Target, a bacteriophage CI repressor N-terminal domain-containing protein from Mycobacteriaceae: MTTTYQIRWIPQAVENLLHNHDIQTRNELAKVLGVGRSTVYDAFDDDWSGNASIKVLAAMAGHFRVPLARLVTEPGRR

Starting antibody Fv: VH: QVQLVQSGAEVKKPGASVKVSCKASGYTFTNAYMHWVRQAPGQGLEWMGEIFLGNGNTNYNEKFNTRVTMTRDTSTSTVYMELSSLRSEDTAVYYCVLVPFKPSPTPEEYWGQGTTVTVSS VL: DIQLTQSPSFLSASVGDRVTITCSASTSLLFVEWYQQKPGKAPKLLIYTGDKLQSGVPSRFSGSGSGTEFTLTISSLQPEDFATYYCHQFLSEPQTFGQGTKLEIK

The predicted pose of the binder on its target:
Amino acid sequence: MTTTYQIRWIPQAVENLLHNHDIQTRNELAKVLGVGRSTVYDAFDDDWSGNASIKVLAAMAGHFRVPLARLVTEPGRR
Amino acid sequence: QVQLVQSGAEVKKPGASVKVSCKASGYTFTNAYMHWVRQAPGQGLEWMGEIFLGNGNTNYNEKFNTRVTMTRDTSTSTVYMELSSLRSEDTAVYYCVLVPFKPSPTPEEYWGQGTTVTVSS
Amino acid sequence: DIQLTQSPSFLSASVGDRVTITCSASTSLLFVEWYQQKPGKAPKLLIYTGDKLQSGVPSRFSGSGSGTEFTLTISSLQPEDFATYYCHQFLSEPQTFGQGTKLEIK
């Protein structure tokens, strides 16, 4: 078992998902998810890249009803 | 407002195919996934796959991958699920489930009424 | 495939009881969601993202849990709550459901 636990957003996938939901900014995303603004800004750079925090990842997957593989690269998957 | 109406019950013999339709009415966006979920009598729920209504791309549960085909007709707002090489264990109620892409404070999903498919010799 | 195993499979309870249904996952999940199904009807989403109530769902329903263990709780059972309950995950494909818990009146 690896101890490296780095989950990174797939920026283009995130951007496409959010665009399809008419969400263009991190501030808008925070409002939609009901998550603190600073939490979203910590999870995403302005190009939708960055390290996925567990809290934001759960909110994204649960709210938009998408599997994790559409949002992030999975370490050790397969 | 949004409603999914599925085609009527089917009785089939083993080895045949069945094609179930699911027509959306009300406000339906092409930016949505349609899922298919089935339920054998007295049993739990089983996800069969999905189709993206915008471009027709599909993603099937590998259990059904060689036997299931999902298509959509955007002009009639209708999705089809075809299951081939039917077996008795395919006897089930088949549900379509629409998951739209739209701004909403809570997740939205809409279920069809279900289509009973009976496979018997 | 991620297996979800519910416990109990069958539960008999009285109006007013507190009921707890568990869902055990074969691997760690961020959350599960919960569905209610009444005979002859399509399932209805109750709890999404582990612990959030869907619109129109009474506050007596709650979800909790993390890792591999999740629960649905009904704090004071009402006559309309007698149904079959399913946990569900879509975080890893294929999507999977628990085998269900049938809740009947005692």

The site centred on a target helix and the loop after it. Target Leu57, Ala58, Ala61, Gly62, Val66 and Leu68 formed a largely nonpolar patch, covered by light-chain (LC) Leu30, Phe31, Phe90 and Leu91. Target Arg65 made salt bridges with heavy-chain (HC) Glu109 and LC Glu33, and target Arg70 did so with HC Glu50 and LC Glu93. HC Phe101 rested against target Asn20 and His21. Residues are numbered sequentially along each chain. All structures and binding effects described here were computed, and would need confirming by experiment.

The first round made the mutation HC Glu109→Asp in CDR-H3, and predicted binding became stronger. Aspartate kept the salt bridge to target Arg65 with a side chain one carbon shorter, while HC Val99 eased away from that arginine. A shorter acid has less flexibility to lose on pairing, which may explain the gain. The mutation was carried forward.

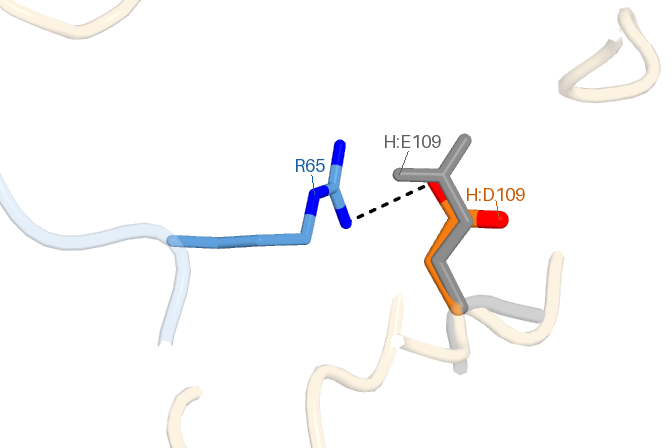
HC Glu109→Asp beside target Arg65, with the old side chain in gray, the new one in orange and the target in blue. Only one of the repeated predictions is pictured each time, with dashes for its possible hydrogen bonds; the discussion ignores those that don't recur across predictions.

HC Phe101→Ser, also in CDR-H3, gave weaker predicted binding than the best design so far. The ring had lain against target Asn20 and His21. Serine still touched His21 and made a backbone hydrogen bond to it, but no longer covered Asn20, and HC Asn31 lost a hydrogen bond to that residue's backbone. The new bond apparently did not repay the losses in this setting, so phenylalanine stayed.

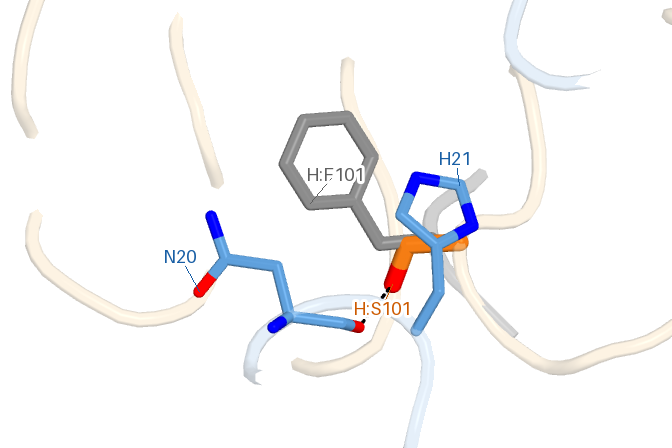
HC Phe101→Ser with target Asn20 and His21.

With the framework mutation LC Tyr48→Arg, predicted binding was about the same. Both side chains only grazed target Gly62. Elsewhere, HC Asn31, Ser104 and Pro107 lost their respective contacts with target Asn20, His63 and Arg65, and it was unclear why this cost so little. The mutation was not kept.

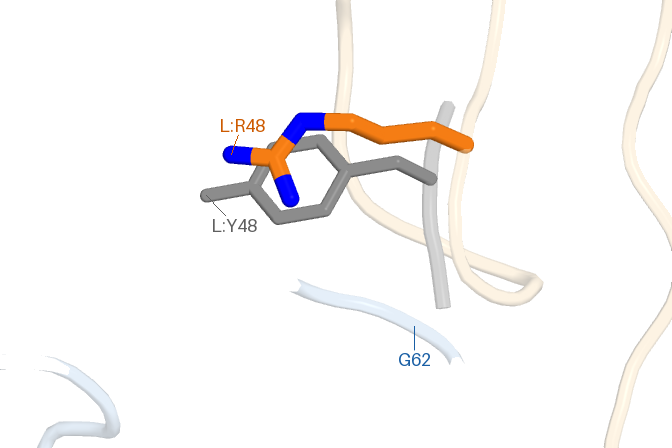
LC Tyr48→Arg near target Gly62.

The next round paired HC Phe101→Glu with LC Phe90→His in CDR-L3, and predicted binding was weaker. The glutamate hydrogen-bonded to target Asn20 and, through its backbone, to target His21. The new histidine stayed against target Arg65 and bonded to the backbone of target Val66, but gave up the phenylalanine's packing against Ala61 and Val66 of the target. Added hydrogen bonds need not help, because polar groups must shed water to form them. Either mutation could have been responsible, and both were dropped.

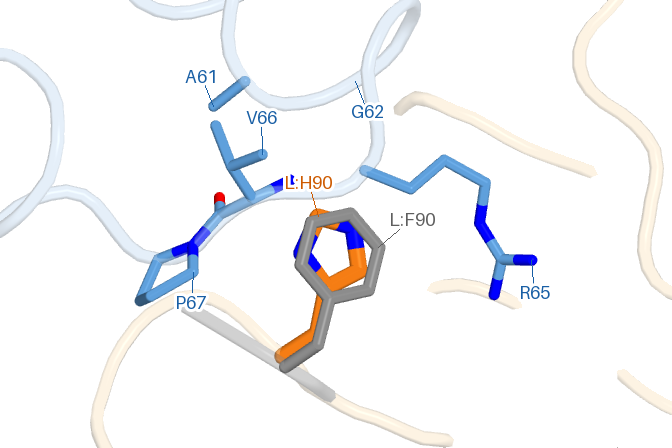
LC Phe90→His among target Ala61, Arg65 and Val66.

Predicted binding was far weaker after HC Pro103→Gln in CDR-H3 together with LC Leu91→Phe in CDR-L3. The proline had touched target Asp22, and the leucine had held target Leu68 through both side-chain packing and a hydrogen bond between backbones. The variant could not be placed reliably on the target, so its contacts were unknown. Losing proline may have loosened CDR-H3, or the larger ring may have pushed the paired backbones apart. Neither was retained.

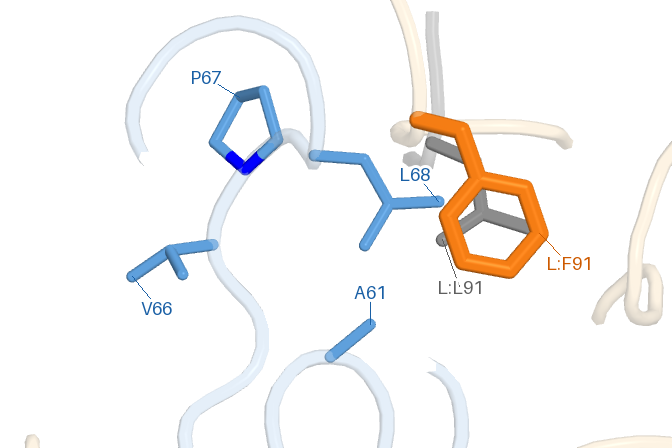
LC Leu91→Phe next to target Val66, Pro67 and Leu68.

Combining HC Glu50→Tyr in CDR-H2 with LC Leu91→Tyr also made predicted binding far weaker, and left no dependable model of the complex. One mutation removed a negative charge paired with target Arg70, while the other again put an aromatic ring where leucine had fitted against target Leu68. Both were plausible causes, and the pair was discarded.

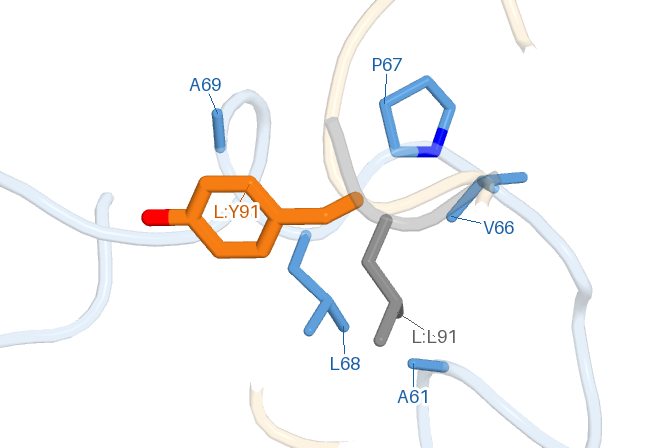
LC Leu91→Tyr alongside target Pro67, Leu68 and Ala69.

HC Phe52→Leu in CDR-H2 left predicted binding essentially unchanged. Phenylalanine had only brushed target Asn20, and leucine made no lasting contact. The hydrogen bond from HC Asn31 to target Asn20 disappeared too, suggesting that it contributed little. The best design so far kept its phenylalanine.

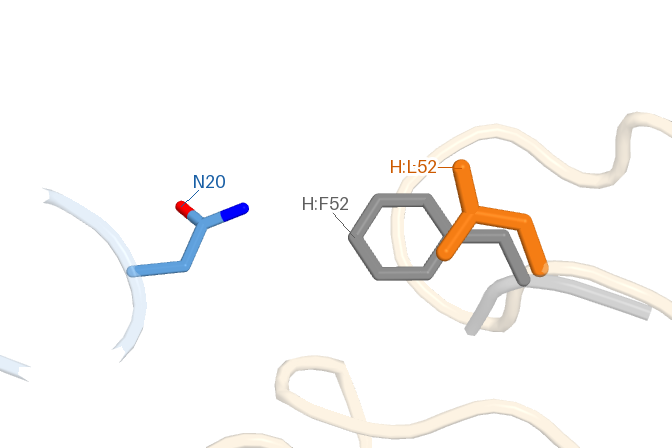
HC Phe52→Leu near target Asn20.

Another CDR-H2 mutation, HC Asn59→Arg, made no appreciable difference to predicted binding. Asparagine had been just within reach of target Arg70, and its replacement brought two positive charges close together. The nearby acids or surrounding water may have softened the repulsion. Arginine was not adopted.

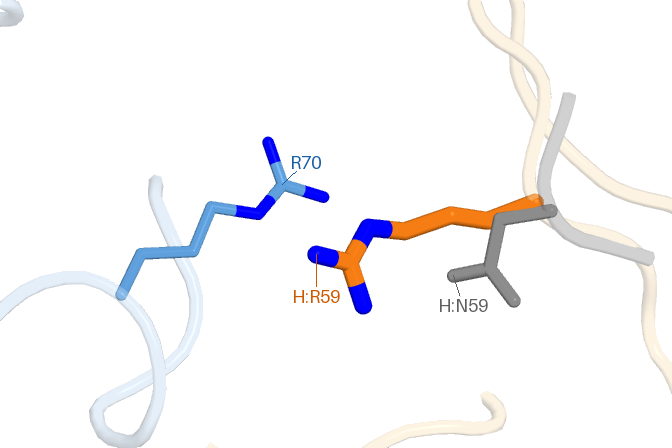
HC Asn59→Arg beside target Arg70.

When HC Asp109→Met was combined with LC Phe31→Ile in CDR-L1, predicted binding became much weaker. No trustworthy bound structure emerged. Methionine could not replace the salt bridge to target Arg65, and branched isoleucine lacked the flat face that had covered target Ala58, Ala61 and Gly62. Such small residues leave a shallow surface on a helix that suits an aromatic ring. The two effects could not be separated, and both mutations were set aside.

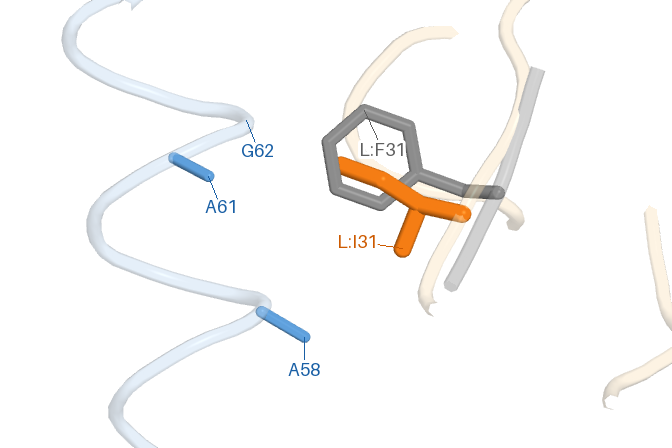
LC Phe31→Ile with target Ala58, Ala61 and Gly62.

HC Val99→Leu and HC Phe101→Ser, both in CDR-H3, together gave stronger predicted binding. Leucine, like valine, only skimmed target Arg65. Serine this time preserved the ring's contacts with both target Asn20 and His21 and hydrogen-bonded to the Asn20 backbone, while HC Asn31 lost its own bond there. Because serine alone had weakened predicted binding in the same background, leucine made the difference, perhaps by shifting the loop into a better position. Leucine was never tested alone, so whether it needed the serine remained open. Both joined the best design so far.

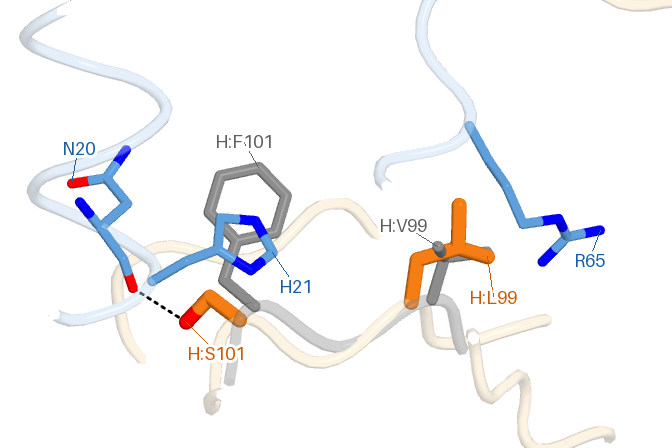
HC Val99→Leu and HC Phe101→Ser with target Asn20, His21 and Arg65.

Predicted binding held roughly steady with LC Lys52→Leu in CDR-L2. Neither residue made a persistent contact with the target, so the added hydrophobic surface presumably had nothing to bury itself against. Lysine remained.

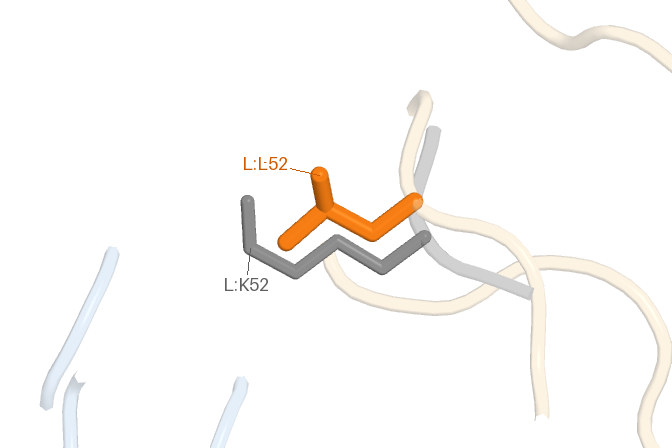
LC Lys52→Leu, with no target residue close enough to be drawn.

A round with HC Leu99→Phe and HC Lys102→Gln, both in CDR-H3, produced far weaker predicted binding. The old residues had made only marginal contact, leucine with target Arg65 and lysine with target His21, and the variant had no reliable placement. Direct contacts therefore did not explain the drop. The bulky ring might have distorted the loop, or the lost charge might have mattered. Both mutations were rejected.

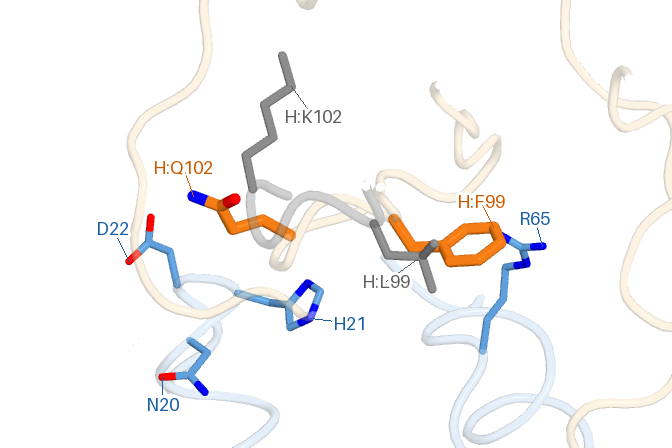
HC Leu99→Phe and HC Lys102→Gln laid onto the earlier design's pose, with target Asn20, His21, Asp22 and Arg65.

HC Glu108→Gln in CDR-H3 came with LC Leu30→Trp in CDR-L1, and predicted binding was again much weaker. The glutamate had sat at the fringe of target Arg65, whereas the leucine had nestled among target Leu57, Ala58 and Leu68. Tryptophan may have been too large for that spot, although removing a charge near the arginine could also have hurt. No convincing complex was available to settle the matter, and neither mutation was kept.

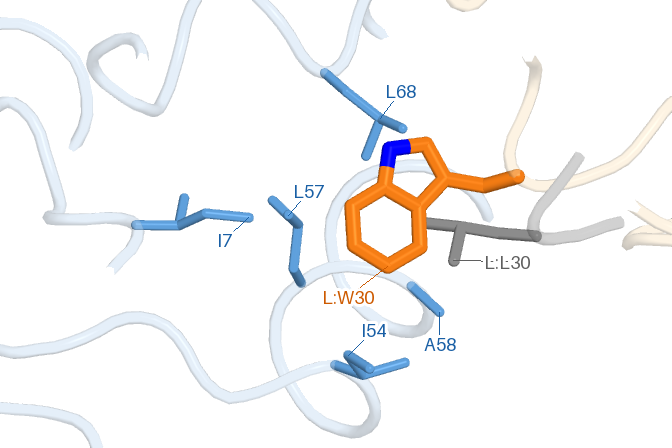
LC Leu30→Trp among target Ile54, Leu57, Ala58 and Leu68.

Pairing HC Asn31→Ser in CDR-H1 with LC Phe90→Arg led to far weaker predicted binding and an uncertain bound arrangement. Asparagine had rested on target Asn20, and phenylalanine on target Ala61, Arg65 and Val66. The new arginine would have brought a positive charge into a partly nonpolar spot beside target Arg65, making it the likelier culprit. The pair was dropped.

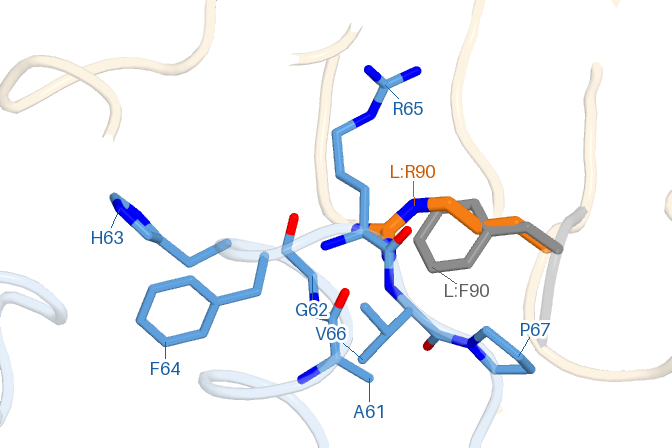
LC Phe90→Arg laid onto the earlier design's pose, near target Ala61, Arg65 and Val66.

LC Phe90→Gln on its own made predicted binding far weaker. This variant could not be positioned with confidence either, but here a single mutation was responsible. A flexible amide was probably a poor substitute for a ring lying against target Ala61, Arg65 and Val66. That reading also fitted the rounds containing histidine or arginine at this position, both more polar than the phenylalanine, which stayed.

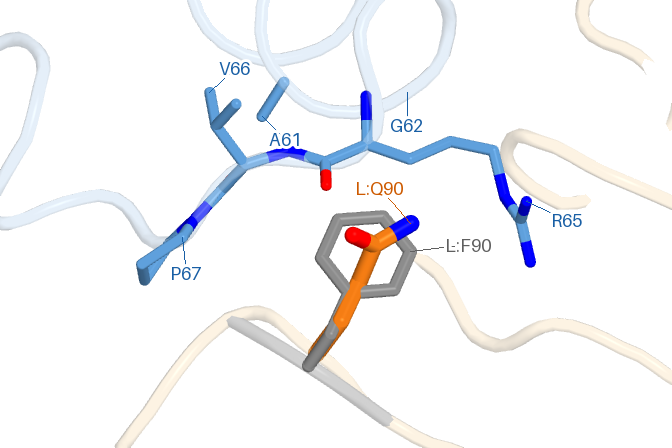
LC Phe90→Gln superimposed on the earlier design's pose, with target Ala61, Arg65 and Val66.

With HC Asn31→Lys in CDR-H1 and LC Gln95→Ala in CDR-L3, predicted binding grew stronger. Lysine lay against target Asn20 as asparagine had, neither residue at LC position 95 engaged the target steadily, and HC Tyr33 lost its packing against target Arg70. These contacts did not account for the gain. Lysine may have been attracted to nearby target Asp22, or alanine may have let CDR-L3 settle differently. Both mutations were carried forward.

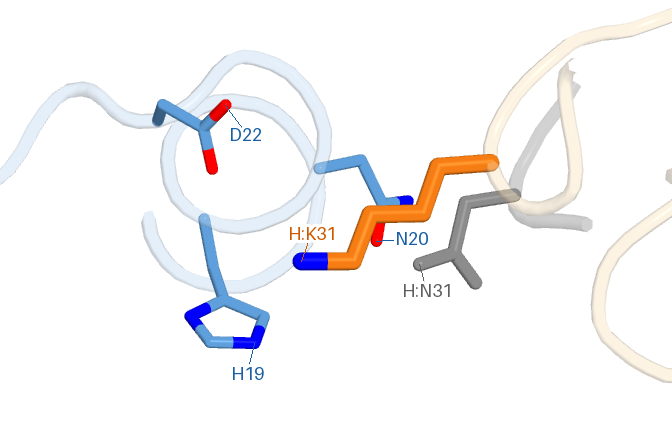
HC Asn31→Lys near target His19, Asn20 and Asp22.

HC Leu99→Ile together with HC Ser101→Phe left predicted binding about level with the best design so far. Isoleucine made the same glancing contact with target Arg65 as leucine. Serine had by now been packing only against target His21, and the restored ring covered target Asn20 as well, but HC Lys31 lost its contact there. The gain and loss may have cancelled, and the pair was not adopted.

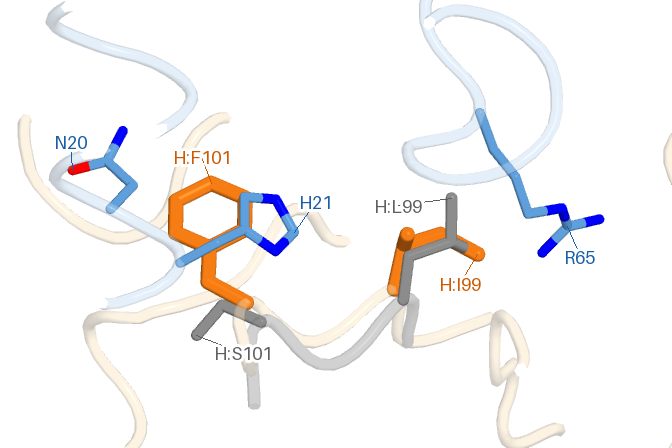
HC Leu99→Ile and HC Ser101→Phe with target Asn20, His21 and Arg65.

The best design overall carried HC Asn31→Lys, Val99→Leu, Phe101→Ser and Glu109→Asp, plus LC Gln95→Ala. Its predicted binding was far stronger than that of the starting antibody, and its interface was modelled with moderate confidence.

Its sequence: VH: QVQLVQSGAEVKKPGASVKVSCKASGYTFTKAYMHWVRQAPGQGLEWMGEIFLGNGNTNYNEKFNTRVTMTRDTSTSTVYMELSSLRSEDTAVYYCVLLPSKPSPTPEDYWGQGTTVTVSS VL: DIQLTQSPSFLSASVGDRVTITCSASTSLLFVEWYQQKPGKAPKLLIYTGDKLQSGVPSRFSGSGSGTEFTLTISSLQPEDFATYYCHQFLSEPATFGQGTKLEIK

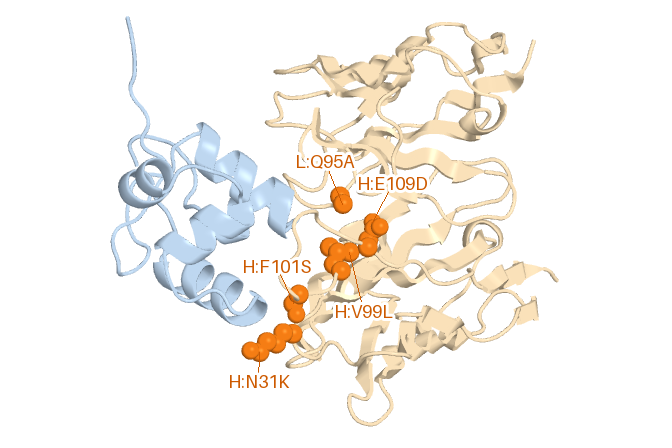
The whole final complex, with the target in pale blue, the antibody in pale orange and the side chains that differ from the start as orange spheres.

Against this target, the predictions favored a close-fitting hydrophobic surface accompanied by acids for the two target arginines. HC Asp109 and LC Glu33 paired with target Arg65, supported by a hydrogen bond from LC Tyr35, and aspartate was preferred to glutamate at HC position 109. HC Glu50 and LC Glu93 paired with target Arg70. The nonpolar patch was suited by leucines at LC positions 30 and 91 and phenylalanines at LC positions 31 and 90, with the backbone of LC Leu91 bonded to that of target Leu68. The evidence was clearest for LC Phe90, since the other three were changed only in pairs.

There was more freedom around target Asn20 and His21, where combinations mattered. HC Ser101 was favored when accompanied by HC Leu99, HC Phe101 with Ile99 did about as well, and HC Lys31 was favored together with LC Ala95. The predictions argued against polar replacements for LC Phe90 and, on the less direct evidence of paired mutations, against removing the acids at HC positions 50 and 109, losing the ring at LC position 31, or putting large aromatics at LC positions 30 and 91 or HC position 99.